The target is subunit F of an A-type ATP synthase. Its site combines nonpolar helix and strand surfaces with several charged side chains.

Target sequence: MEFGVIGDEQFVMGFKLLGIKKSKQIANNQEFEDYLIDMFKDKDVGIIIIQPEYYKNLSSKTKLKVDTSLKPTVIVLGEKLSDILRDKIKHVIGVDLWGN

Starting binder, a helical miniprotein of 93 residues: MLSREERRELGRKIFRALRRKFLKSEDERARKIFDEAFEKVEERVDDSFFERLAEAVENPGGPSAQLLQEFLQLLREEMDPEDFALFLKVLSQ

Co-folded model of the target and the binder:
Amino acid sequence: MEFGVIGDEQFVMGFKLLGIKKSKQIANNQEFEDYLIDMFKDKDVGIIIIQPEYYKNLSSKTKLKVDTSLKPTVIVLGEKLSDILRDKIKHVIGVDLWGN
Amino acid sequence: MLSREERRELGRKIFRALRRKFLKSEDERARKIFDEAFEKVEERVDDSFFERLAEAVENPGGPSAQLLQEFLQLLREEMDPEDFALFLKVLSQ
């Protein structure tokens, strides 16, 4: 079972650095939905990671499939993974390292 | 200004606080998986890791900015794909 990642260049690069092989860099919403549908057909992919910008523009049928799929499981991440981690750490320890 | 040793201690506090956050997950299996992964990462890293962790959190554009990506890579190495997916879901919430 493998990960799939679909998103813009910087998003995908972060996951490539983690060793994820099935990554698809896309340029627009039309490409995103097509690649997502194709990735749902890939039996080896059990987890798909996507950006919310592209998720919100999916057709209702595809969005429902994303929201209800158990395999593959779809995870929507709003920012670079390292930024999400930084934000979580800041909240956990109560330290305002972003305060200017 | 924090000394090098003070920064390392801050980094250890950050690491332990984050570990405790995942121990409060409602899923008992998830709690065990995450705790074990954090323990294994702690065993693999040296004191400079914790100094860099503190710097990366304080200074996102600084010399240690890549440490958080390295930390994620270390955690992934200690989890199979399904476990890491669960970690990502918990992290994103």

All structures and effects of sequence changes here are computed, not measured. Substitutions are made in the binder, and each mutant is compared with the template, the best design so far.

Binder K21 lies against target V92. What is the verdict on K21->Y: tighter, looser or unchanged predicted binding?

Prediction: Tighter. Y21 keeps that contact while packing against and hydrogen-bonding to target K88. Its ring probably suits the long nonpolar stem of that lysine. This mutant becomes the template.

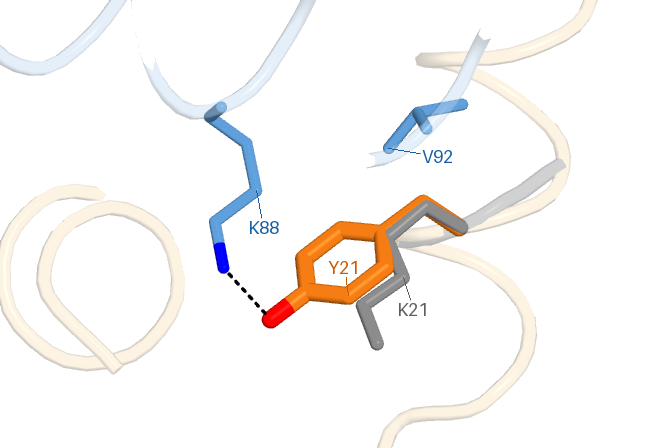
K21->Y beside target K88 and V92, with the old side chain gray, the new one orange and target residues blue. Only one of the repeated predictions is pictured each time, with dashes for its possible hydrogen bonds; the text counts only contacts that most of the models share.

Binder L91 rests against target I84, L85 and K88. Would L91->K be expected to bind better or worse than the template?

Prediction: Far worse. The mutant cannot be placed reliably on the target, plausibly because a charge enters a greasy patch. L91 stays.

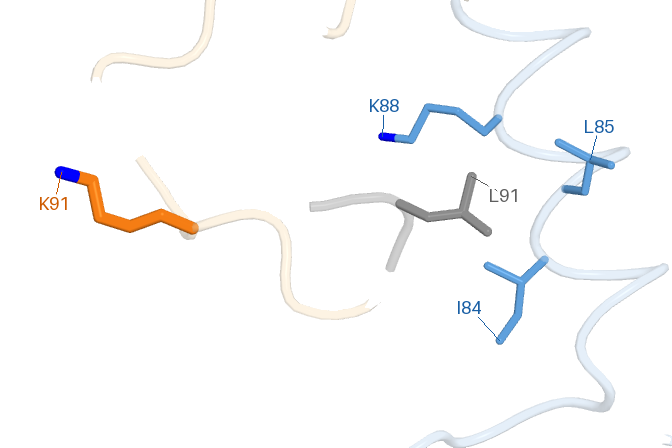
L91->K, overlaid on the template's pose, near target I84, L85 and K88.

Binder E36 has no steady partner, V57 touches target I89 and makes a backbone hydrogen bond with R86, and binder R76 hydrogen-bonds to the backbone of target L18. Does predicted binding rise after E36->K, V57->A and R76->K?

Prediction: Yes, it rises. K76 keeps the hydrogen bond and also packs against target L18, A57 meets target I93, and K36 remains unpartnered. No single substitution can be credited, and all three carry forward.

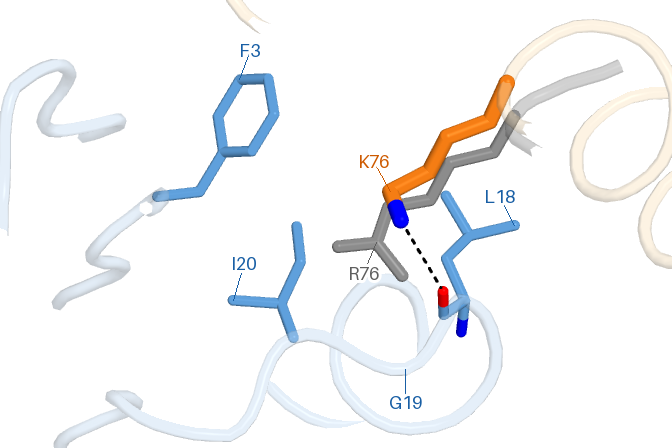
R76->K near target F3, L18, G19 and I20.

Binder A85 sits against target F3 and I47. Could A85->V boost predicted affinity?

Prediction: No, it likely reduces it sharply. No dependable bound arrangement emerges, suggesting that these target strands leave little room beyond a methyl group.

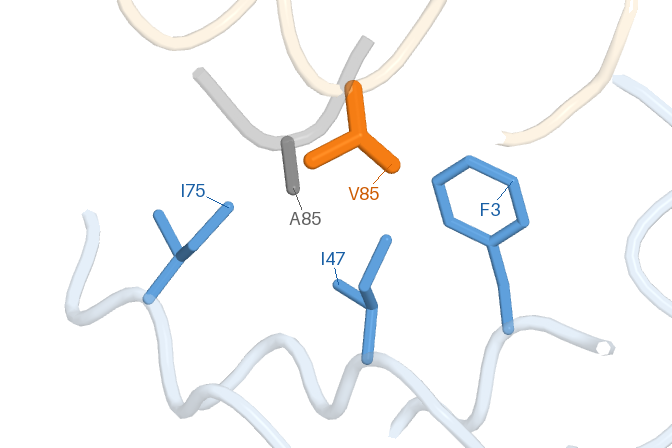
A85->V near target F3, I47 and I75.

Binder L72 contacts target L81 and L85. Is modelled binding tighter, looser or the same with L72->P?

Prediction: Looser. P72 keeps both partners, but binder L88 loses target L81. Proline may distort the fourth helix and disturb nearby packing.

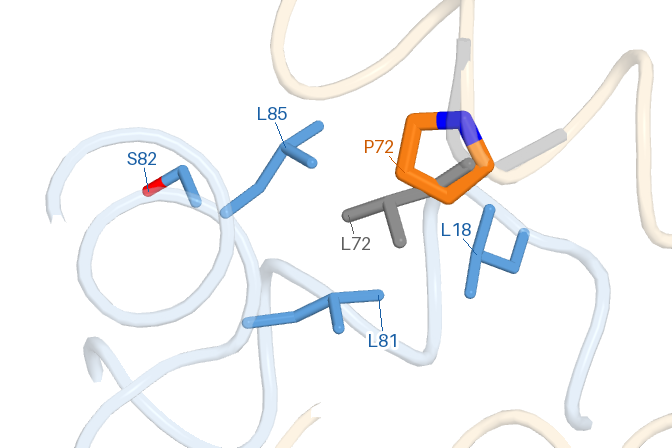
L72->P near target L18, L81, S82 and L85.

Binder Y21 packs against and hydrogen-bonds to target K88. Would Y21->I be predicted to bind better or worse?

Prediction: Neither; about the same. I21 meets target V92 instead, and binder F22 picks up target K88. Binder L88 gains target I49 and I75, while binder L91 loses target L85. These shifts may cancel out. The template keeps Y21.

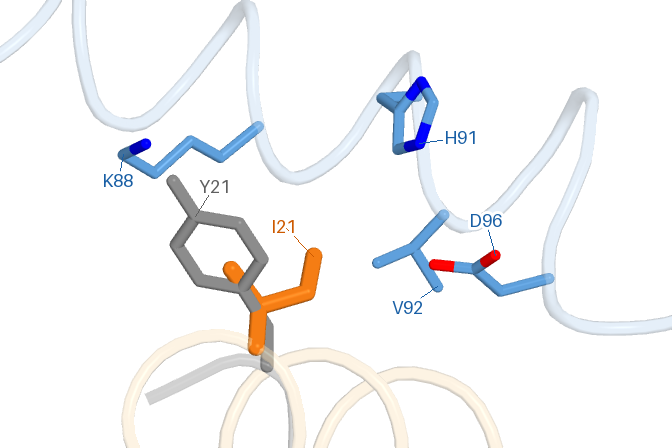
Y21->I near target K88, H91, V92 and D96.

Binder A17 contacts target V92 and D96, binder Q73 grazes target L17 and L18, and binder F84 rests on target F3 and L18. Does computed binding rise after A17->Q, Q73->E and F84->Y?

Prediction: No, it falls steeply, and the binder's placement becomes uncertain. Crowding at position 17 or a buried hydroxyl at 84 could contribute, but the three effects cannot be separated.

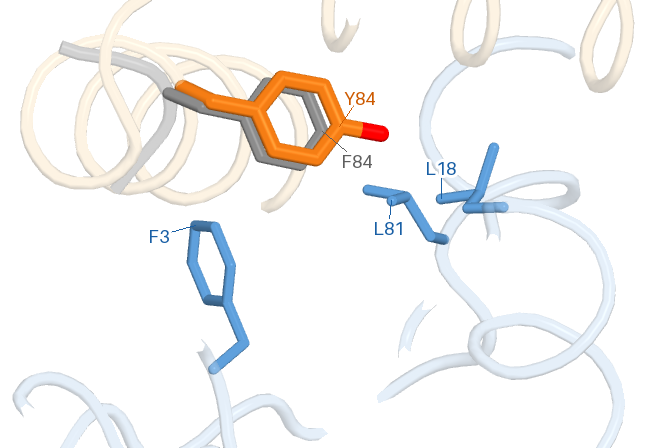
F84->Y, overlaid on the template's pose, near target F3, L18 and L81.

Binder Q69 hydrogen-bonds to the backbone of target G14 and leans on target L17. Could Q69->N boost predicted binding?

Prediction: No, it likely reduces it. N69 only brushes target L17, L18 and S82. One methylene shorter, its amide apparently cannot reach the backbone.

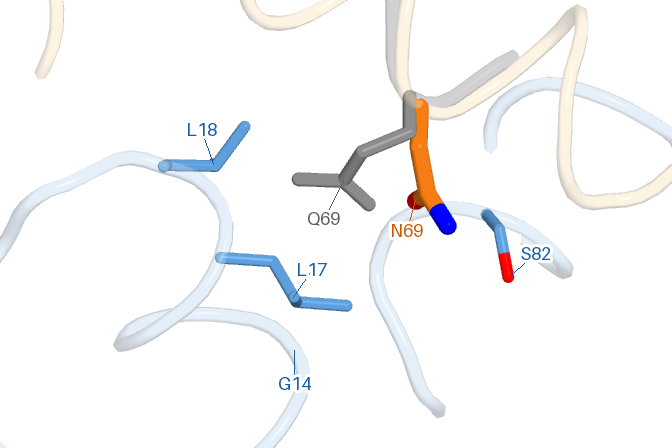
Q69->N near target G14, L17, L18 and S82.

Binder S92 lightly touches target L77 and I84. What is the verdict on predicted binding with S92->L?

Prediction: Much looser. L92 packs against target I75 and L77, but binder Q69 loses its bond to target G14. The added bulk may shift the binder out of position.

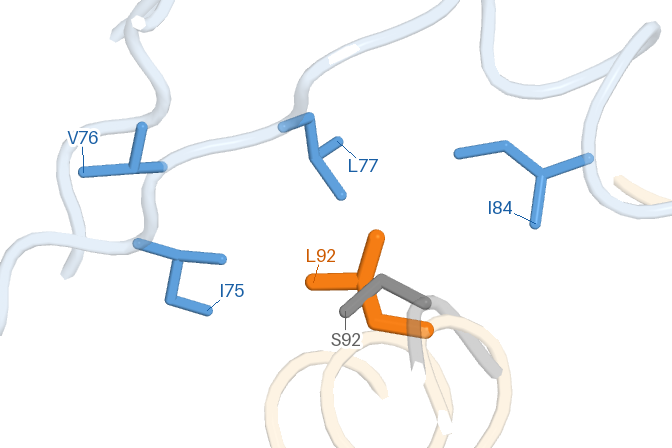
S92->L near target I75, V76, L77 and I84.

The template's Q69 still bonds to target G14 and touches target L17. Would Q69->K be expected to bind better or worse?

Prediction: Far worse, with no trustworthy placement. Lysine has the length, but exchanging a neutral amide for a charge probably suits this spot poorly.

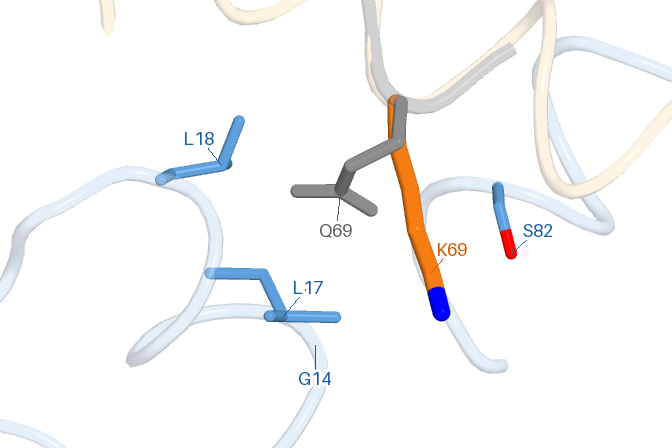
Q69->K, overlaid on the template's pose, near target G14, L17, L18 and S82.

Binder L72 lies against target L81 and L85. Does predicted binding rise after L72->V?

Prediction: No, it falls. V72 keeps target L81 but trades target L85 for L18. Like proline, valine has less reach and favors helices less than leucine, which may explain both results.

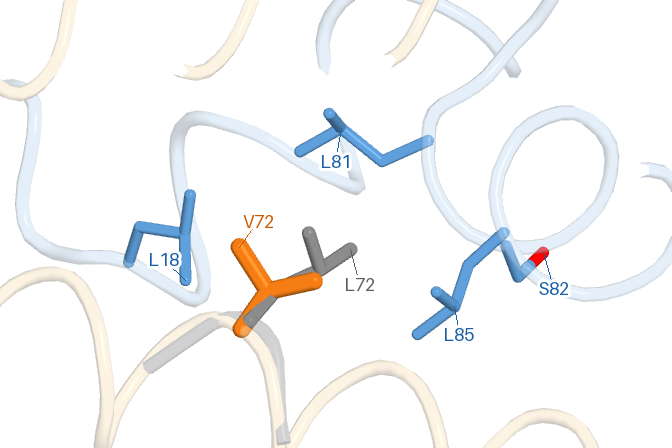
L72->V near target L18, L81, S82 and L85.

Binder E51, in the third helix, makes no lasting target contact. Could E51->G boost modelled affinity?

Prediction: Yes, it likely does. G51 has no steady partner either, although binder S64 gains a hydrogen bond to target R86. Contacts at position 51 do not explain the gain, which may be indirect. G51 joins the template.

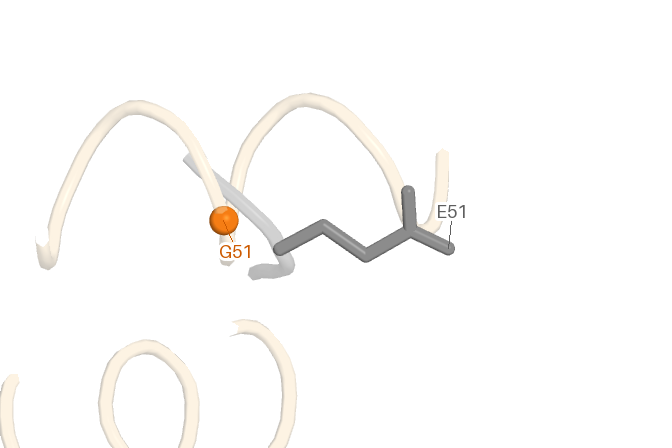
E51->G, with no target residue close enough to draw.

Binder A65 only skims target S82 and R86. Is predicted binding tighter, looser or the same with A65->E?

Prediction: Tighter. E65 forms salt bridges with target K80 and R86 and a hydrogen bond with target S82. These probably outweigh repulsion from nearby target D83. E65 carries forward.

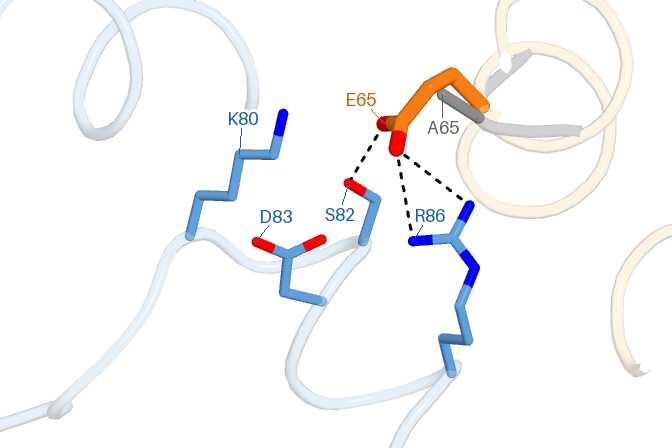
A65->E near target K80, S82, D83 and R86.

Binder R20 forms a salt bridge with target D96, binder Y21 bonds to and lies along target K88, and binder L88 touches target L81. Would R20->Q, Y21->W and L88->Y together give better or worse predicted binding?

Prediction: Far worse. No reliable complex emerges. Losing the charge pair or accommodating either larger side chain could be responsible.

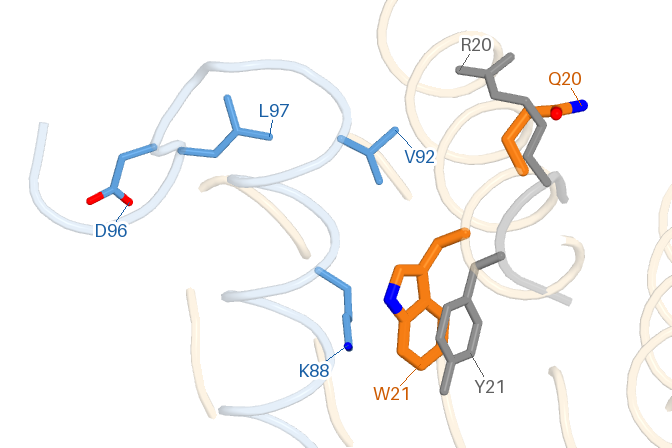
Y21->W and R20->Q near target K88, V92, D96 and L97.

Binder A85 nestles against target F3 and I47. Does computed binding rise after A85->L?

Prediction: No, it falls sharply. L85 contacts target I47 and I75 but not F3. Binder S64 and Q69 lose their hydrogen bonds to the target, and binder F84 loses target L18. As with valine, extra bulk seems to prevent a close fit.

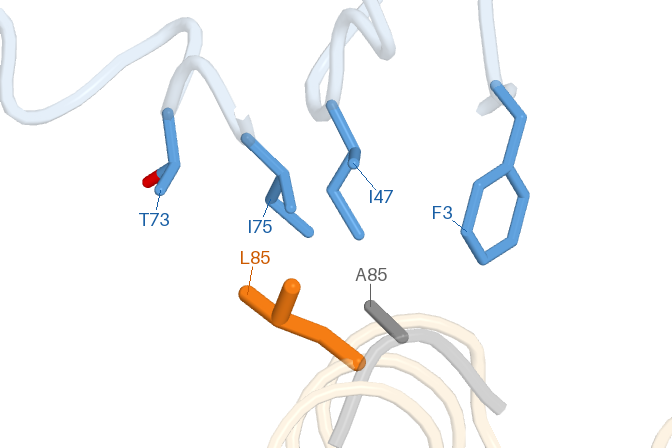
A85->L near target F3, I47, T73 and I75.

Binder A57 grazes target I89, K90 and I93, binder E65 engages target K80, S82 and R86, and binder L88 touches target L81. Could A57->V, E65->D and L88->E boost predicted binding?

Prediction: No, they likely reduce it greatly. V57 meets target I89, D65 keeps both salt bridges but loses the bond to target S82, and several first-helix contacts rearrange. E88 puts a charge against target L81, a plausible cost that this mutant does not isolate.

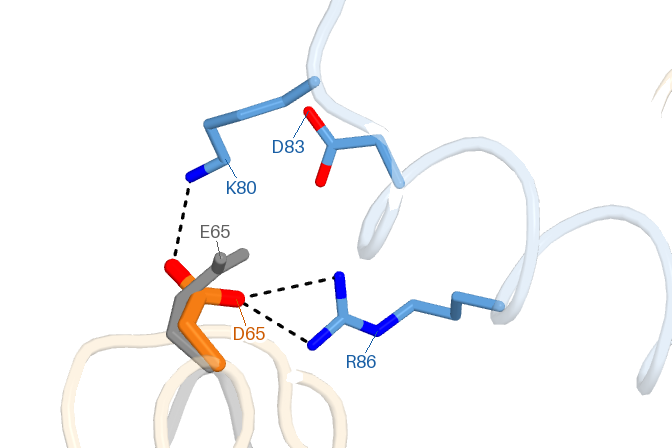
E65->D near target K80, D83 and R86, with the template overlaid on the new pose.

Binder A57 is just within reach of target I89, K90 and I93. What is the verdict on modelled binding with A57->G?

Prediction: Looser. G57 brushes only target I93. Binder P63 gains target R86 and I89, and binder I14 trades target I89 for L97, but binder R20 loses its salt bridge and S64 its hydrogen bond. Glycine's flexibility may unsettle this region.

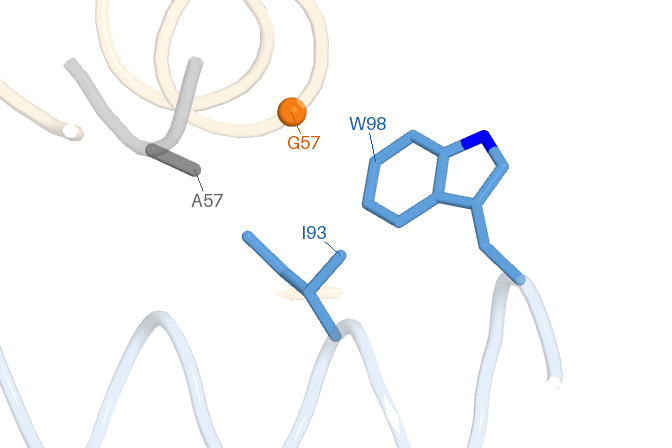
A57->G near target I93 and W98, with the template overlaid on the new pose.

Binder E82 lies against target M1. Would E82->D be expected to bind better or worse?

Prediction: Worse. D82 merely grazes target I47, and binder Q69 loses its bond to target G14. Glutamate's extra methylene probably supplies the reach to the methionine.

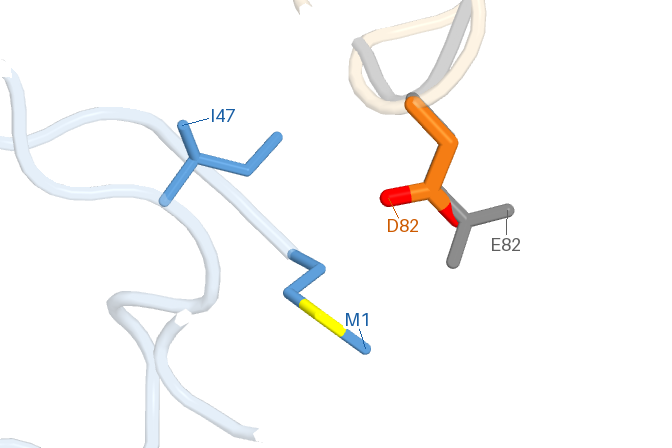
E82->D near target M1 and I47.

Binder L88 contacts target L81. Does predicted binding rise after L88->Q?

Prediction: No, it falls steeply, leaving no convincing bound arrangement. A polar amide likely fits poorly in these nonpolar surroundings, consistent with the mutants carrying tyrosine or glutamate here.

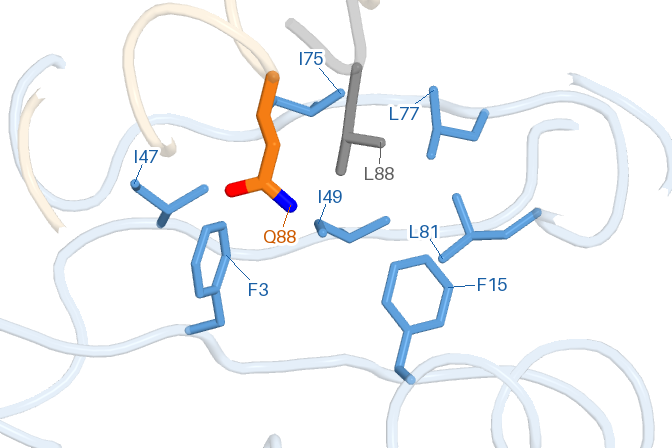
L88->Q, overlaid on the template's pose, near target F3, F15, I47, I49, I75, L77 and L81.

The best design overall combines K21->Y, E36->K, E51->G, V57->A, A65->E and R76->K. It is predicted to bind far better than the start, with a confidently modelled interface.

Final sequence: MLSREERRELGRKIFRALRRYFLKSEDERARKIFDKAFEKVEERVDDSFFGRLAEAAENPGGPSEQLLQEFLQLLKEEMDPEDFALFLKVLSQ

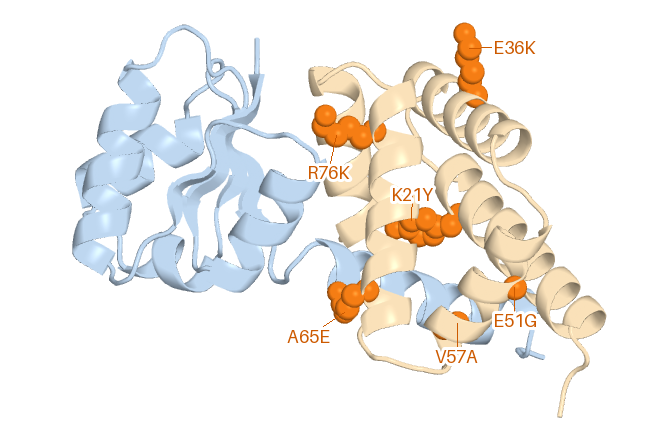
The final complex, with the target pale blue, the binder pale orange and side chains that differ from the start as orange spheres.

The predictions favor a nonpolar core on the binder's fourth and fifth helices: leucines at 72, 88 and 91 against target L81, I84 and L85, and a small alanine at 85 against target F3 and I47. Binder I14, L18, L68, F71 and F84 add packing, though none is tested alone.

Around that core, they favor side chains with the reach to meet particular partners: glutamate at 65 for target K80, S82 and R86, glutamine at 69 for the backbone of target G14, and glutamate at 82 for target M1. Tyrosine and isoleucine serve about equally at binder position 21, and alanine is preferred to glycine at 57. They disfavor polar or charged replacements at binder positions 88 and 91, added bulk at 85 and 92, proline or valine at 72, lysine at 69, and shorter side chains at 69 and 82.